Paired edits to an antibody Fv against an acetyl-coenzyme A synthetase N-terminal domain-containing protein

The target was an acetyl-coenzyme A synthetase N-terminal domain-containing protein: MASAKIEKGSEEWQVFMDYWQFIQKYYSPDNADSWWDEVVKSGESLINKYKGMEIEERARQLVLSHFAWLEITYRKEKSKK

The starting Fv, numbered sequentially along each chain, was: VH: QVQLVQSGAEVKKPGASVKVSCKASGYDIEIYRMNWMRQAPGQGLEWMGWIRPLRAEIKYADKFQGRVTFTLDTSISTAYMELSRLRSDDTAVYYCARGGFPFRGVLYWGQGTLVTVSS VL: DVVMTQSPLSLPVTLGQPASISCRSSQSLVDRDGDTYLHWYLQKPGQSPQLLIYKVSKKFSGVPDRFSGSGSGTDFTLKISRVEAEDVGVYYCMQDLEWPATFGQGTKLEIK

Here is the predicted structure of the unmutated complex.
Amino acid sequence: MASAKIEKGSEEWQVFMDYWQFIQKYYSPDNADSWWDEVVKSGESLINKYKGMEIEERARQLVLSHFAWLEITYRKEKSKK
Amino acid sequence: QVQLVQSGAEVKKPGASVKVSCKASGYDIEIYRMNWMRQAPGQGLEWMGWIRPLRAEIKYADKFQGRVTFTLDTSISTAYMELSRLRSDDTAVYYCARGGFPFRGVLYWGQGTLVTVSS
Amino acid sequence: DVVMTQSPLSLPVTLGQPASISCRSSQSLVDRDGDTYLHWYLQKPGQSPQLLIYKVSKKFSGVPDRFSGSGSGTDFTLKISRVEAEDVGVYYCMQDLEWPATFGQGTKLEIK
């Protein structure tokens, strides 16, 4: 693994493994309100797992990025031009 | 529990600016859109726009474009609305309100801030 | 902008009787996934608006069962099966499918 920059078992590695599982579980937007509530709750749980650690902000930014992506793919705003 | 607490009433002269604060608690202010509405005396509700902290997205209603600015200080979980070049017809109660995720209307409202513009 | 038109604008009701408020939009409020972005708010005297019904018919947490919403496309109705004294206030419909989000003119419900 000469090109690996993220060591297996490191905090950063663990965050990316958790993030991968998170985006797989919440991959395709659903129109059920309970599904969206689960997304937020699960994302907050992921971030809280790393609360107080150096990597916490990385975890937070990954989760928030996926929230934004899900919303973009779920509903496009119509042009206001 | 979600709570939005706004700054106190303001009296302003025409041409001045006003900045209303909205402190959020009970949730992560970066997740949800913060909407701003106003209600002139004896009139209905008017949407002014929203700010979404994530990716610094902002939408202003065309009527207010160029006069209103939404800002946010995430370190103290506080949103701000500043309206400039005030005129007497800007006299209203101004509300902050948290949207749903995704779009599910406006769910939680601040208590309102009366801004009176008089010469 | 999407125009939201409510009727009636004034609604005196005898305590314990039903009430019905109509809201019409100038264009369809249905998105590409079939969701309809029409919401109902109550503003009690001296208070901030509060959400009652979102997406046409879904009751927000803590809203009494006597409130119900229905409709489709551009024509929507809020019903109160038996009006209580605490229901006094101004009811607004609102759409947030299109920006700017827009509200109806309001319906003032009073006990006569």

All complexes were modeled, and the binding outcomes drawn from them were predictions rather than measurements.

The first mutant was VH Lys59→Glu/VL Lys58→His. The VH lysine had no stable target contact, whereas the VL lysine formed a salt bridge with target Asp33. Predicted binding was essentially unchanged, and the starting Fv remained the working design. Neither new residue engaged the target, suggesting that this bridge was dispensable, perhaps because VH Arg104 and VL Lys55 also paired with the same aspartate.

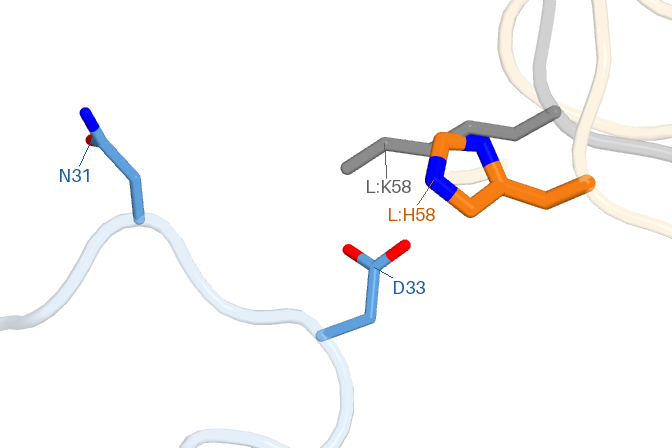
VL Lys58→His near target Asn31 and Asp33, with the old side chain gray, the new one orange and target residues blue. These views use one predicted model apiece and draw its polar contacts as dashes; the text follows the consensus of the predictions, so the two can differ.

VH Val106→Ile/VL Trp99→Asp changed residues in CDR-H3 and CDR-L3 that made no lasting contact with the target. The calculation was indifferent to the pair, which was not kept. Both replacements also stayed off the target, which probably explained why even exchanging a large aromatic group for an acid mattered little.

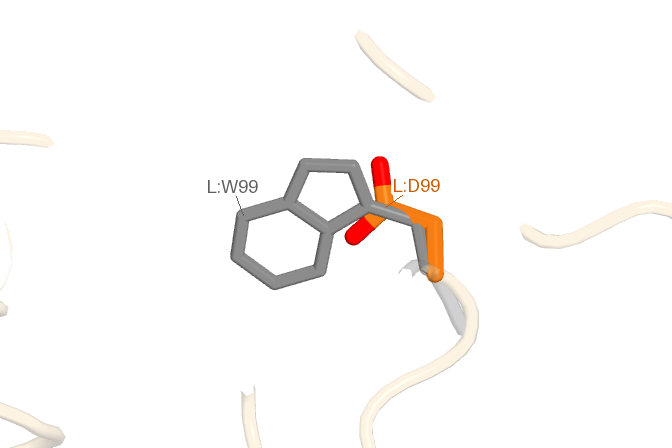
VL Trp99→Asp, with the old binder overlaid on the new pose and no target residue close enough to draw.

In VH Phe101→Val/VL Lys55→Asn, the original CDR-H3 phenylalanine lay against target Trp36, Val40, Phe67 and Glu71, and the lysine paired with target Asp33. The mutant was predicted to weaken binding greatly and was discarded. No reliable bound arrangement emerged. Valine may have been too small for this largely hydrophobic patch, although the lysine edit could also have contributed.

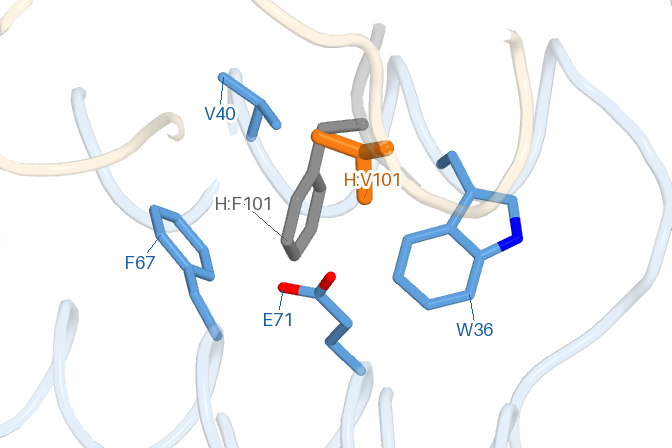
VH Phe101→Val with target Trp36, Val40, Phe67 and Glu71.

VH Phe101→Arg/VH Phe103→Glu replaced the same ring and a neighboring one that rested on target Arg75. The calculation strongly disfavored the mutant, and the working design stood. The Fv could not be placed with confidence, so its contacts were unknown. Putting a charge into the hydrophobic patch while giving up aromatic packing was a plausible cause.

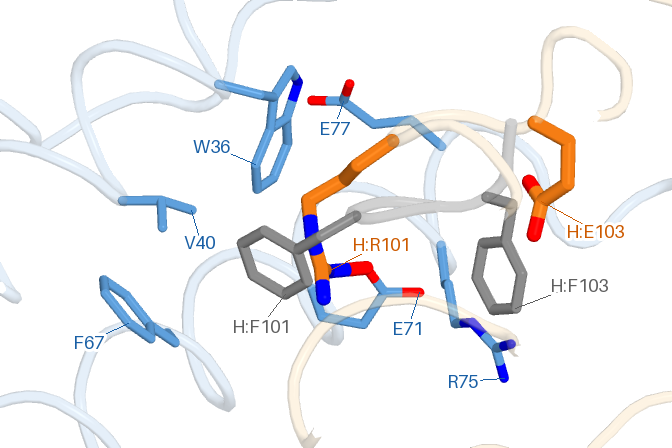
VH Phe101→Arg/VH Phe103→Glu with target Trp36, Val40, Phe67, Glu71 and Arg75.

VH Asp28→Tyr/VH Phe103→Arg altered a CDR-H1 aspartate bridged to target Arg60, along with the phenylalanine on target Arg75. This mutant was predicted to boost binding and became the working design. In a shifted pose, VH Tyr28 packed against target Glu44 and Ile47, made a backbone hydrogen bond with that glutamate and hydrogen-bonded to target Asn48. VH Arg103 had no steady partner, and VH Arg55 now lay near the like charge of target Arg75. Tyrosine's combination of ring and hydroxyl probably suited this partly polar helix face, although its effect was not isolated.

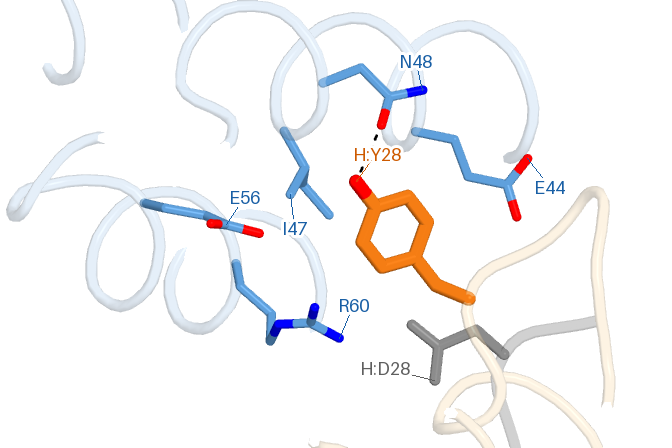
VH Asp28→Tyr with target Glu44, Ile47, Asn48 and Arg60.

VH Tyr28→Gly/VH Arg52→Glu removed that tyrosine side chain and reversed the charge of a CDR-H2 arginine that paired with target Glu71 close to target Arg75. The edits were predicted to diminish binding and were dropped. VH Gly28 kept only the backbone hydrogen bond, VH Glu52 made no stable contact, and VH Leu54 gained packing against target Phe67. Losing the tyrosine's contacts was a likely cost, as perhaps was placing an acid near target Glu71.

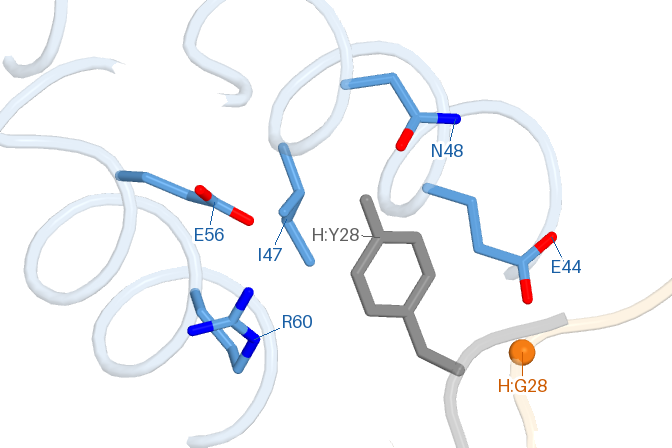
VH Tyr28→Gly with target Glu44, Ile47 and Asn48.

VH Tyr28→His/VH Tyr32→Asp exchanged the tyrosine on target Glu44, Ile47 and Asn48 and another that grazed target Val40. The pair was disfavored by the calculation and set aside. VH His28 touched only target Ile47, VH Asp32 had no lasting contact, and VH Arg55 no longer approached target Arg75. The smaller imidazole apparently could not reproduce tyrosine's packing and hydrogen bonding, though the new acid may have shared responsibility.

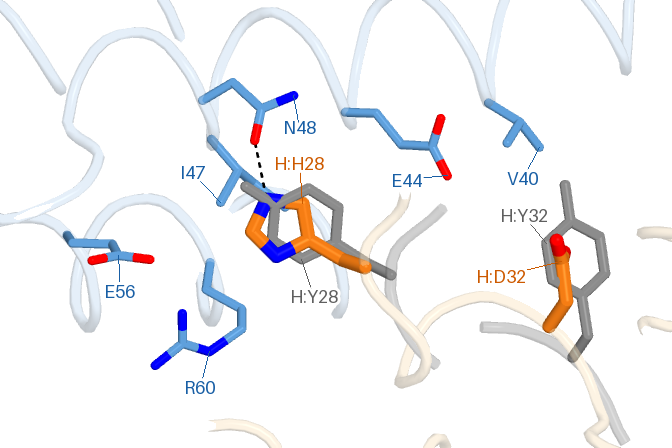
VH Tyr28→His/VH Tyr32→Asp with target Val40, Glu44, Ile47 and Asn48.

In VH Ile31→Asn/VL Asp33→Gln, the isoleucine had rested on target Phe67, and the CDR-L1 aspartate had packed and formed a salt bridge with target Lys78. Binding was predicted to weaken, so neither edit was retained. VH Asn31 lay against target Leu64 and Phe67. VL Gln33 contacted target Tyr74 and hydrogen-bonded to its backbone, while VH Pro102 lost contact with that tyrosine. A polar amide on a hydrophobic surface, the lost ion pair or the disturbed proline packing could each have been responsible.

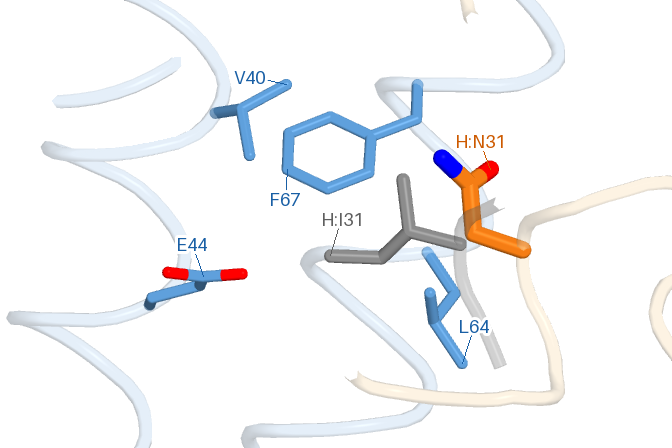
VH Ile31→Asn with target Val40, Glu44, Leu64 and Phe67.

VH Arg55→Trp/VH Arg104→Ala replaced the arginine near target Arg75 and the CDR-H3 arginine that formed salt bridges with target Asp33 and Asp37. The mutant was predicted to diminish binding and was not carried forward. VH Trp55 settled against target Ala68 and Ile72, while VH Ala104 made no stable contact. The added packing may have failed to offset the loss of positive charge at the acidic patch.

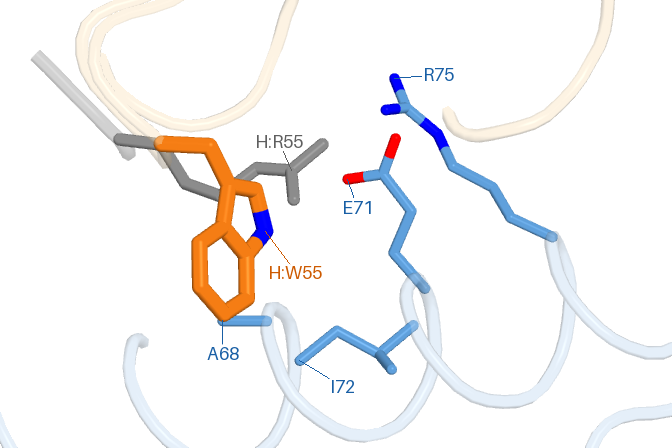
VH Arg55→Trp with target Ala68, Glu71, Ile72 and Arg75.

VH Leu54→Met/VH Arg104→His changed a CDR-H2 leucine lying on target Leu64 and Ala68, together with the same bridging arginine. Predicted binding stayed about level, and the working design was unchanged. VH Met54 retained only target Ala68, VH His104 had no steady partner, and VH Arg55 moved away from target Arg75. Reduced repulsion may have compensated, but the contacts did not clearly explain why losing the salt bridges was tolerated here.

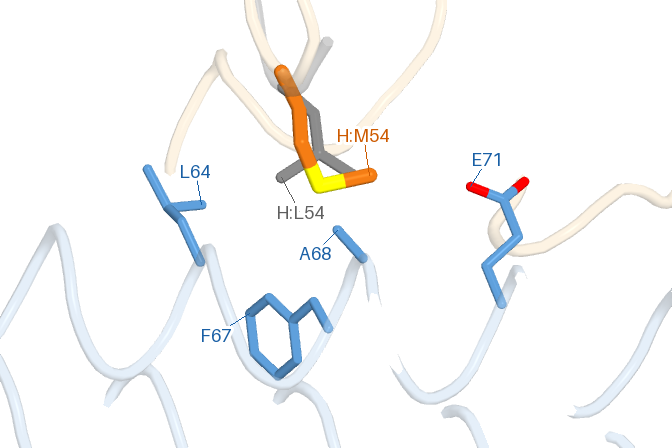
VH Leu54→Met with target Leu64, Phe67, Ala68 and Glu71.

VH Phe101→Asp/VL Asp33→Tyr substituted the ring on target Trp36, Val40, Phe67 and Glu71 and the acid paired with target Lys78. The edits were predicted to diminish binding sharply and were rejected. Modeling gave no trustworthy pose. A short carboxylate would be poorly matched to hydrophobic residues and a neighboring glutamate, in keeping with the earlier mutants at VH position 101.

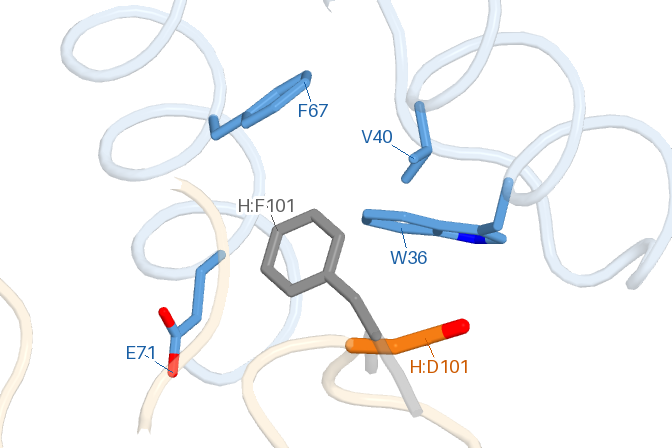
VH Phe101→Asp with target Trp36, Val40, Phe67 and Glu71.

In VH Leu54→Lys/VL Asp33→Asn, the leucine had covered target Leu64 and Ala68, and the aspartate had engaged target Lys78. The calculation disfavored the combination, which was not adopted. VH Lys54 still touched target Leu64 and hydrogen-bonded to target Gln61 but left target Ala68, while VL Asn33 only brushed target Tyr74. The new hydrogen bond seemingly did not repay the lost packing and charge pairing.

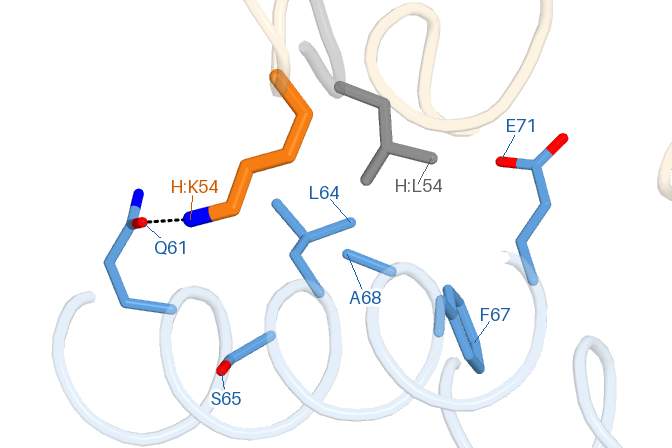
VH Leu54→Lys with target Gln61, Leu64, Phe67 and Ala68.

VH Tyr32→His/VH Arg104→Ser involved the tyrosine that skimmed target Val40 and the arginine on target Asp33 and Asp37. This mutant was predicted to weaken binding and was discarded. VH His32 kept the marginal contact, whereas VH Ser104 did not engage the target. The missing salt bridges were the most evident cost, although the neutral result with VH His104 suggested that they were not always required.

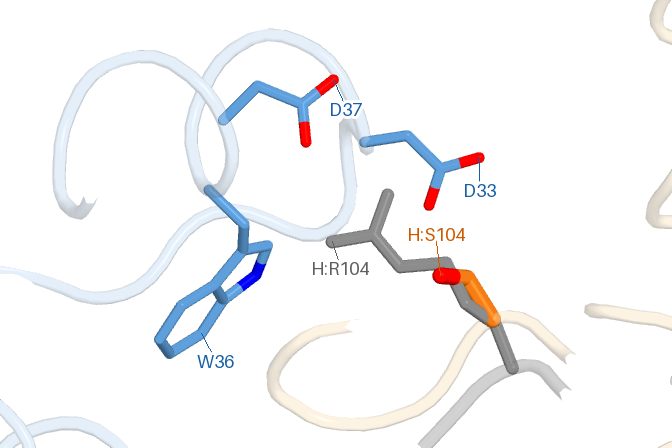
VH Arg104→Ser with target Asp33, Trp36 and Asp37.

VH Ile31→Tyr/VL Asp33→Asn enlarged the residue on target Phe67 and neutralized the partner of target Lys78. The calculation showed no clear preference, and the working design was kept. VH Tyr31 spread over target Val40, Glu44, Leu64 and Phe67 and hydrogen-bonded to the glutamate, while VL Asn33 lay against target Tyr74 and Lys78 without a salt bridge. However, VH Pro102 left target Tyr74, VH Arg104 lost its bridge to target Asp33, and VH Arg103 approached target Arg75. Gains and losses may have canceled.

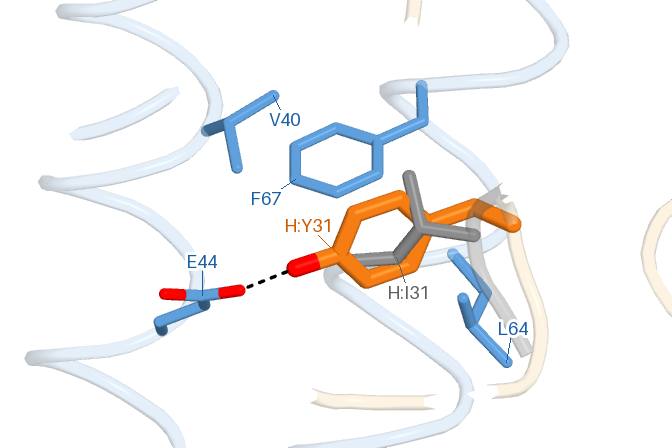
VH Ile31→Tyr with target Val40, Glu44, Leu64 and Phe67.

VH Tyr28→Phe/VH Arg55→Pro took the hydroxyl from the tyrosine bonded to target Asn48 and replaced the arginine near target Arg75. Binding was predicted to diminish, and both edits were dropped. VH Phe28 still packed against target Glu44 and Ile47 but made no hydrogen bonds, and VH Pro55 grazed target Glu71 and Arg75. VH Ile31 gained target Leu64, while VH Leu54 lost target Ala68. The hydrogen bonds probably mattered, though proline may also have distorted CDR-H2.

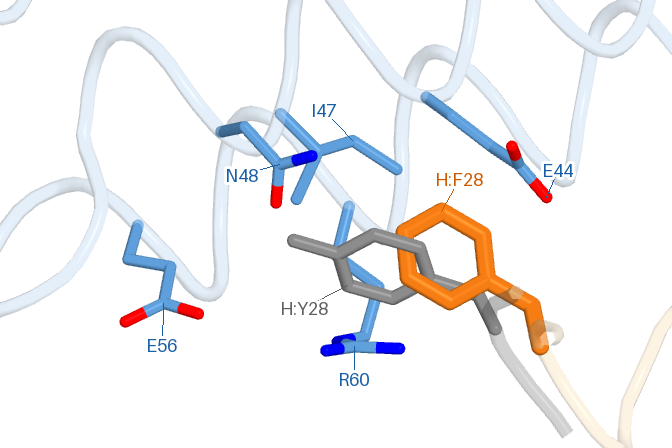
VH Tyr28→Phe with target Glu44, Ile47 and Asn48.

In VH Arg33→Tyr/VH Phe101→Leu, the arginine had sat near target Arg75, and the phenylalanine had spanned target Trp36, Val40, Phe67 and Glu71. The mutant was disfavored by the calculation and not retained. VH Tyr33 hydrogen-bonded to target Arg75, which also gained a salt bridge from VH Glu57, but VH Leu101 reached only target Trp36. Target Asp33 lost its bonds to VH Arg104 and VL Tyr54. Leucine seemed able to support a bound pose without filling the patch as the ring had.

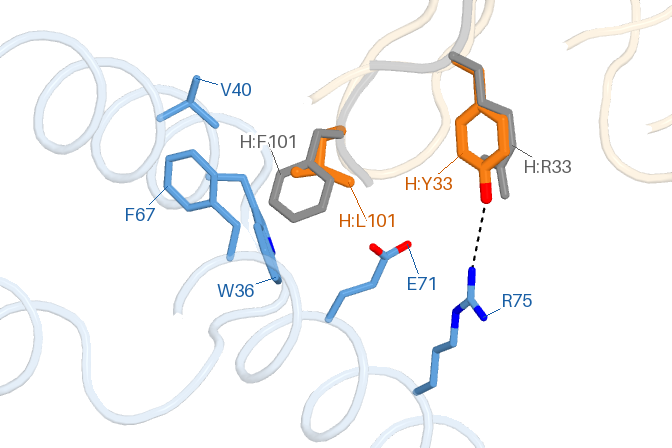
VH Arg33→Tyr/VH Phe101→Leu with target Trp36, Val40, Phe67, Glu71 and Arg75.

VH Arg52→Gln/VL Arg32→Ser replaced the arginine paired with target Glu71 near target Arg75 and a CDR-L1 arginine that brushed target Lys78. The pair was predicted to strengthen binding and became the working design. VH Gln52 had no stable contact, VL Ser32 hydrogen-bonded to the backbone of target Lys78, and VH Leu54 gained target Phe67. Less positive charge facing the target's basic C-terminal region plausibly outweighed the lost salt bridge, but neither edit could be credited alone.

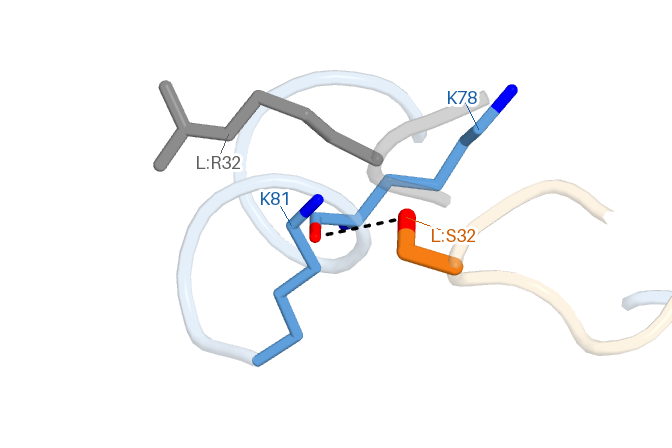
VL Arg32→Ser with target Lys78 and Lys81.

VH Ile58→Thr/VL Lys59→Arg changed CDR-H2 and CDR-L2 residues that had no persistent target contact. The calculation favored this mutant, and both edits were carried forward. Neither new residue engaged the target. Elsewhere, VH Glu57 paired with target Arg75, VH Pro102 reached target Glu71, and VH Arg103 hydrogen-bonded to the backbone of target Asp33, while VH Arg104 withdrew from target Asp33 and Asp37. An indirect adjustment of the loops was possible, but contacts at the edited sites did not explain the result.

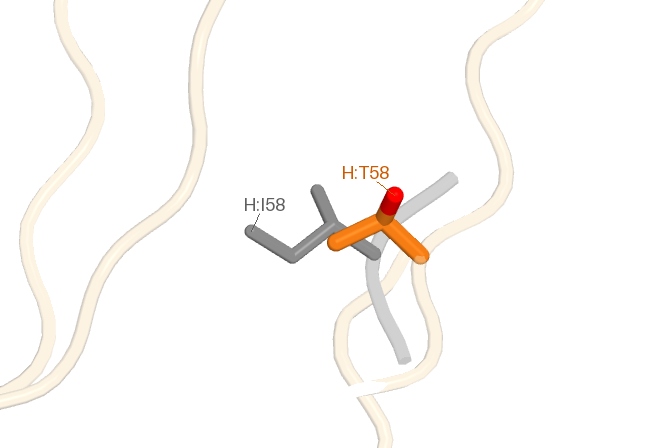
VH Ile58→Thr, with no target residue near enough to be shown.

The best design overall carried VH Asp28→Tyr/Arg52→Gln/Ile58→Thr/Phe103→Arg and VL Arg32→Ser/Lys59→Arg: VH: QVQLVQSGAEVKKPGASVKVSCKASGYYIEIYRMNWMRQAPGQGLEWMGWIQPLRAETKYADKFQGRVTFTLDTSISTAYMELSRLRSDDTAVYYCARGGFPRRGVLYWGQGTLVTVSS VL: DVVMTQSPLSLPVTLGQPASISCRSSQSLVDSDGDTYLHWYLQKPGQSPQLLIYKVSKRFSGVPDRFSGSGSGTDFTLKISRVEAEDVGVYYCMQDLEWPATFGQGTKLEIK

It was strongly favored over the starting Fv by the calculation, and its interface was modeled with moderate confidence.

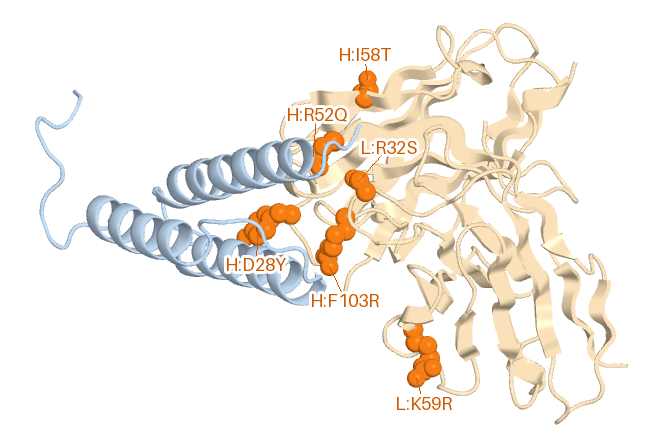
The final complex, with the target pale blue, the binder pale orange and side chains that differ from the start as orange spheres.

Although paired edits left individual contributions uncertain, the predictions favored a hydrophobic center built on VH Phe101 against target Trp36, Val40, Phe67 and Glu71, flanked by nonpolar packing from VH Ile31, Leu54 and Pro102. At VH position 28 they favored tyrosine, which could both lie along the helix and hydrogen-bond to target Asn48. Around this center, the preferred design matched the target's charges. VH Arg103 and VL Lys55 and Lys58 met target Asp33, with the arginine also reaching target Asp37. VH Glu30 and Glu57 paired with target Arg60 and Arg75, respectively, VL Asp31 and Asp33 with target Lys80, and VL Glu98 with target Lys81. Neutral polar residues were favored jointly over arginines at VH position 52 and VL position 32.

The predictions argued most strongly against small or charged residues at VH position 101. More tentatively, they argued against giving up the hydroxyl of VH Tyr28, placing asparagine at VH position 31 or lysine at VH position 54, and trimming the CDR-H3 arginine at the target's acidic patch to alanine or serine.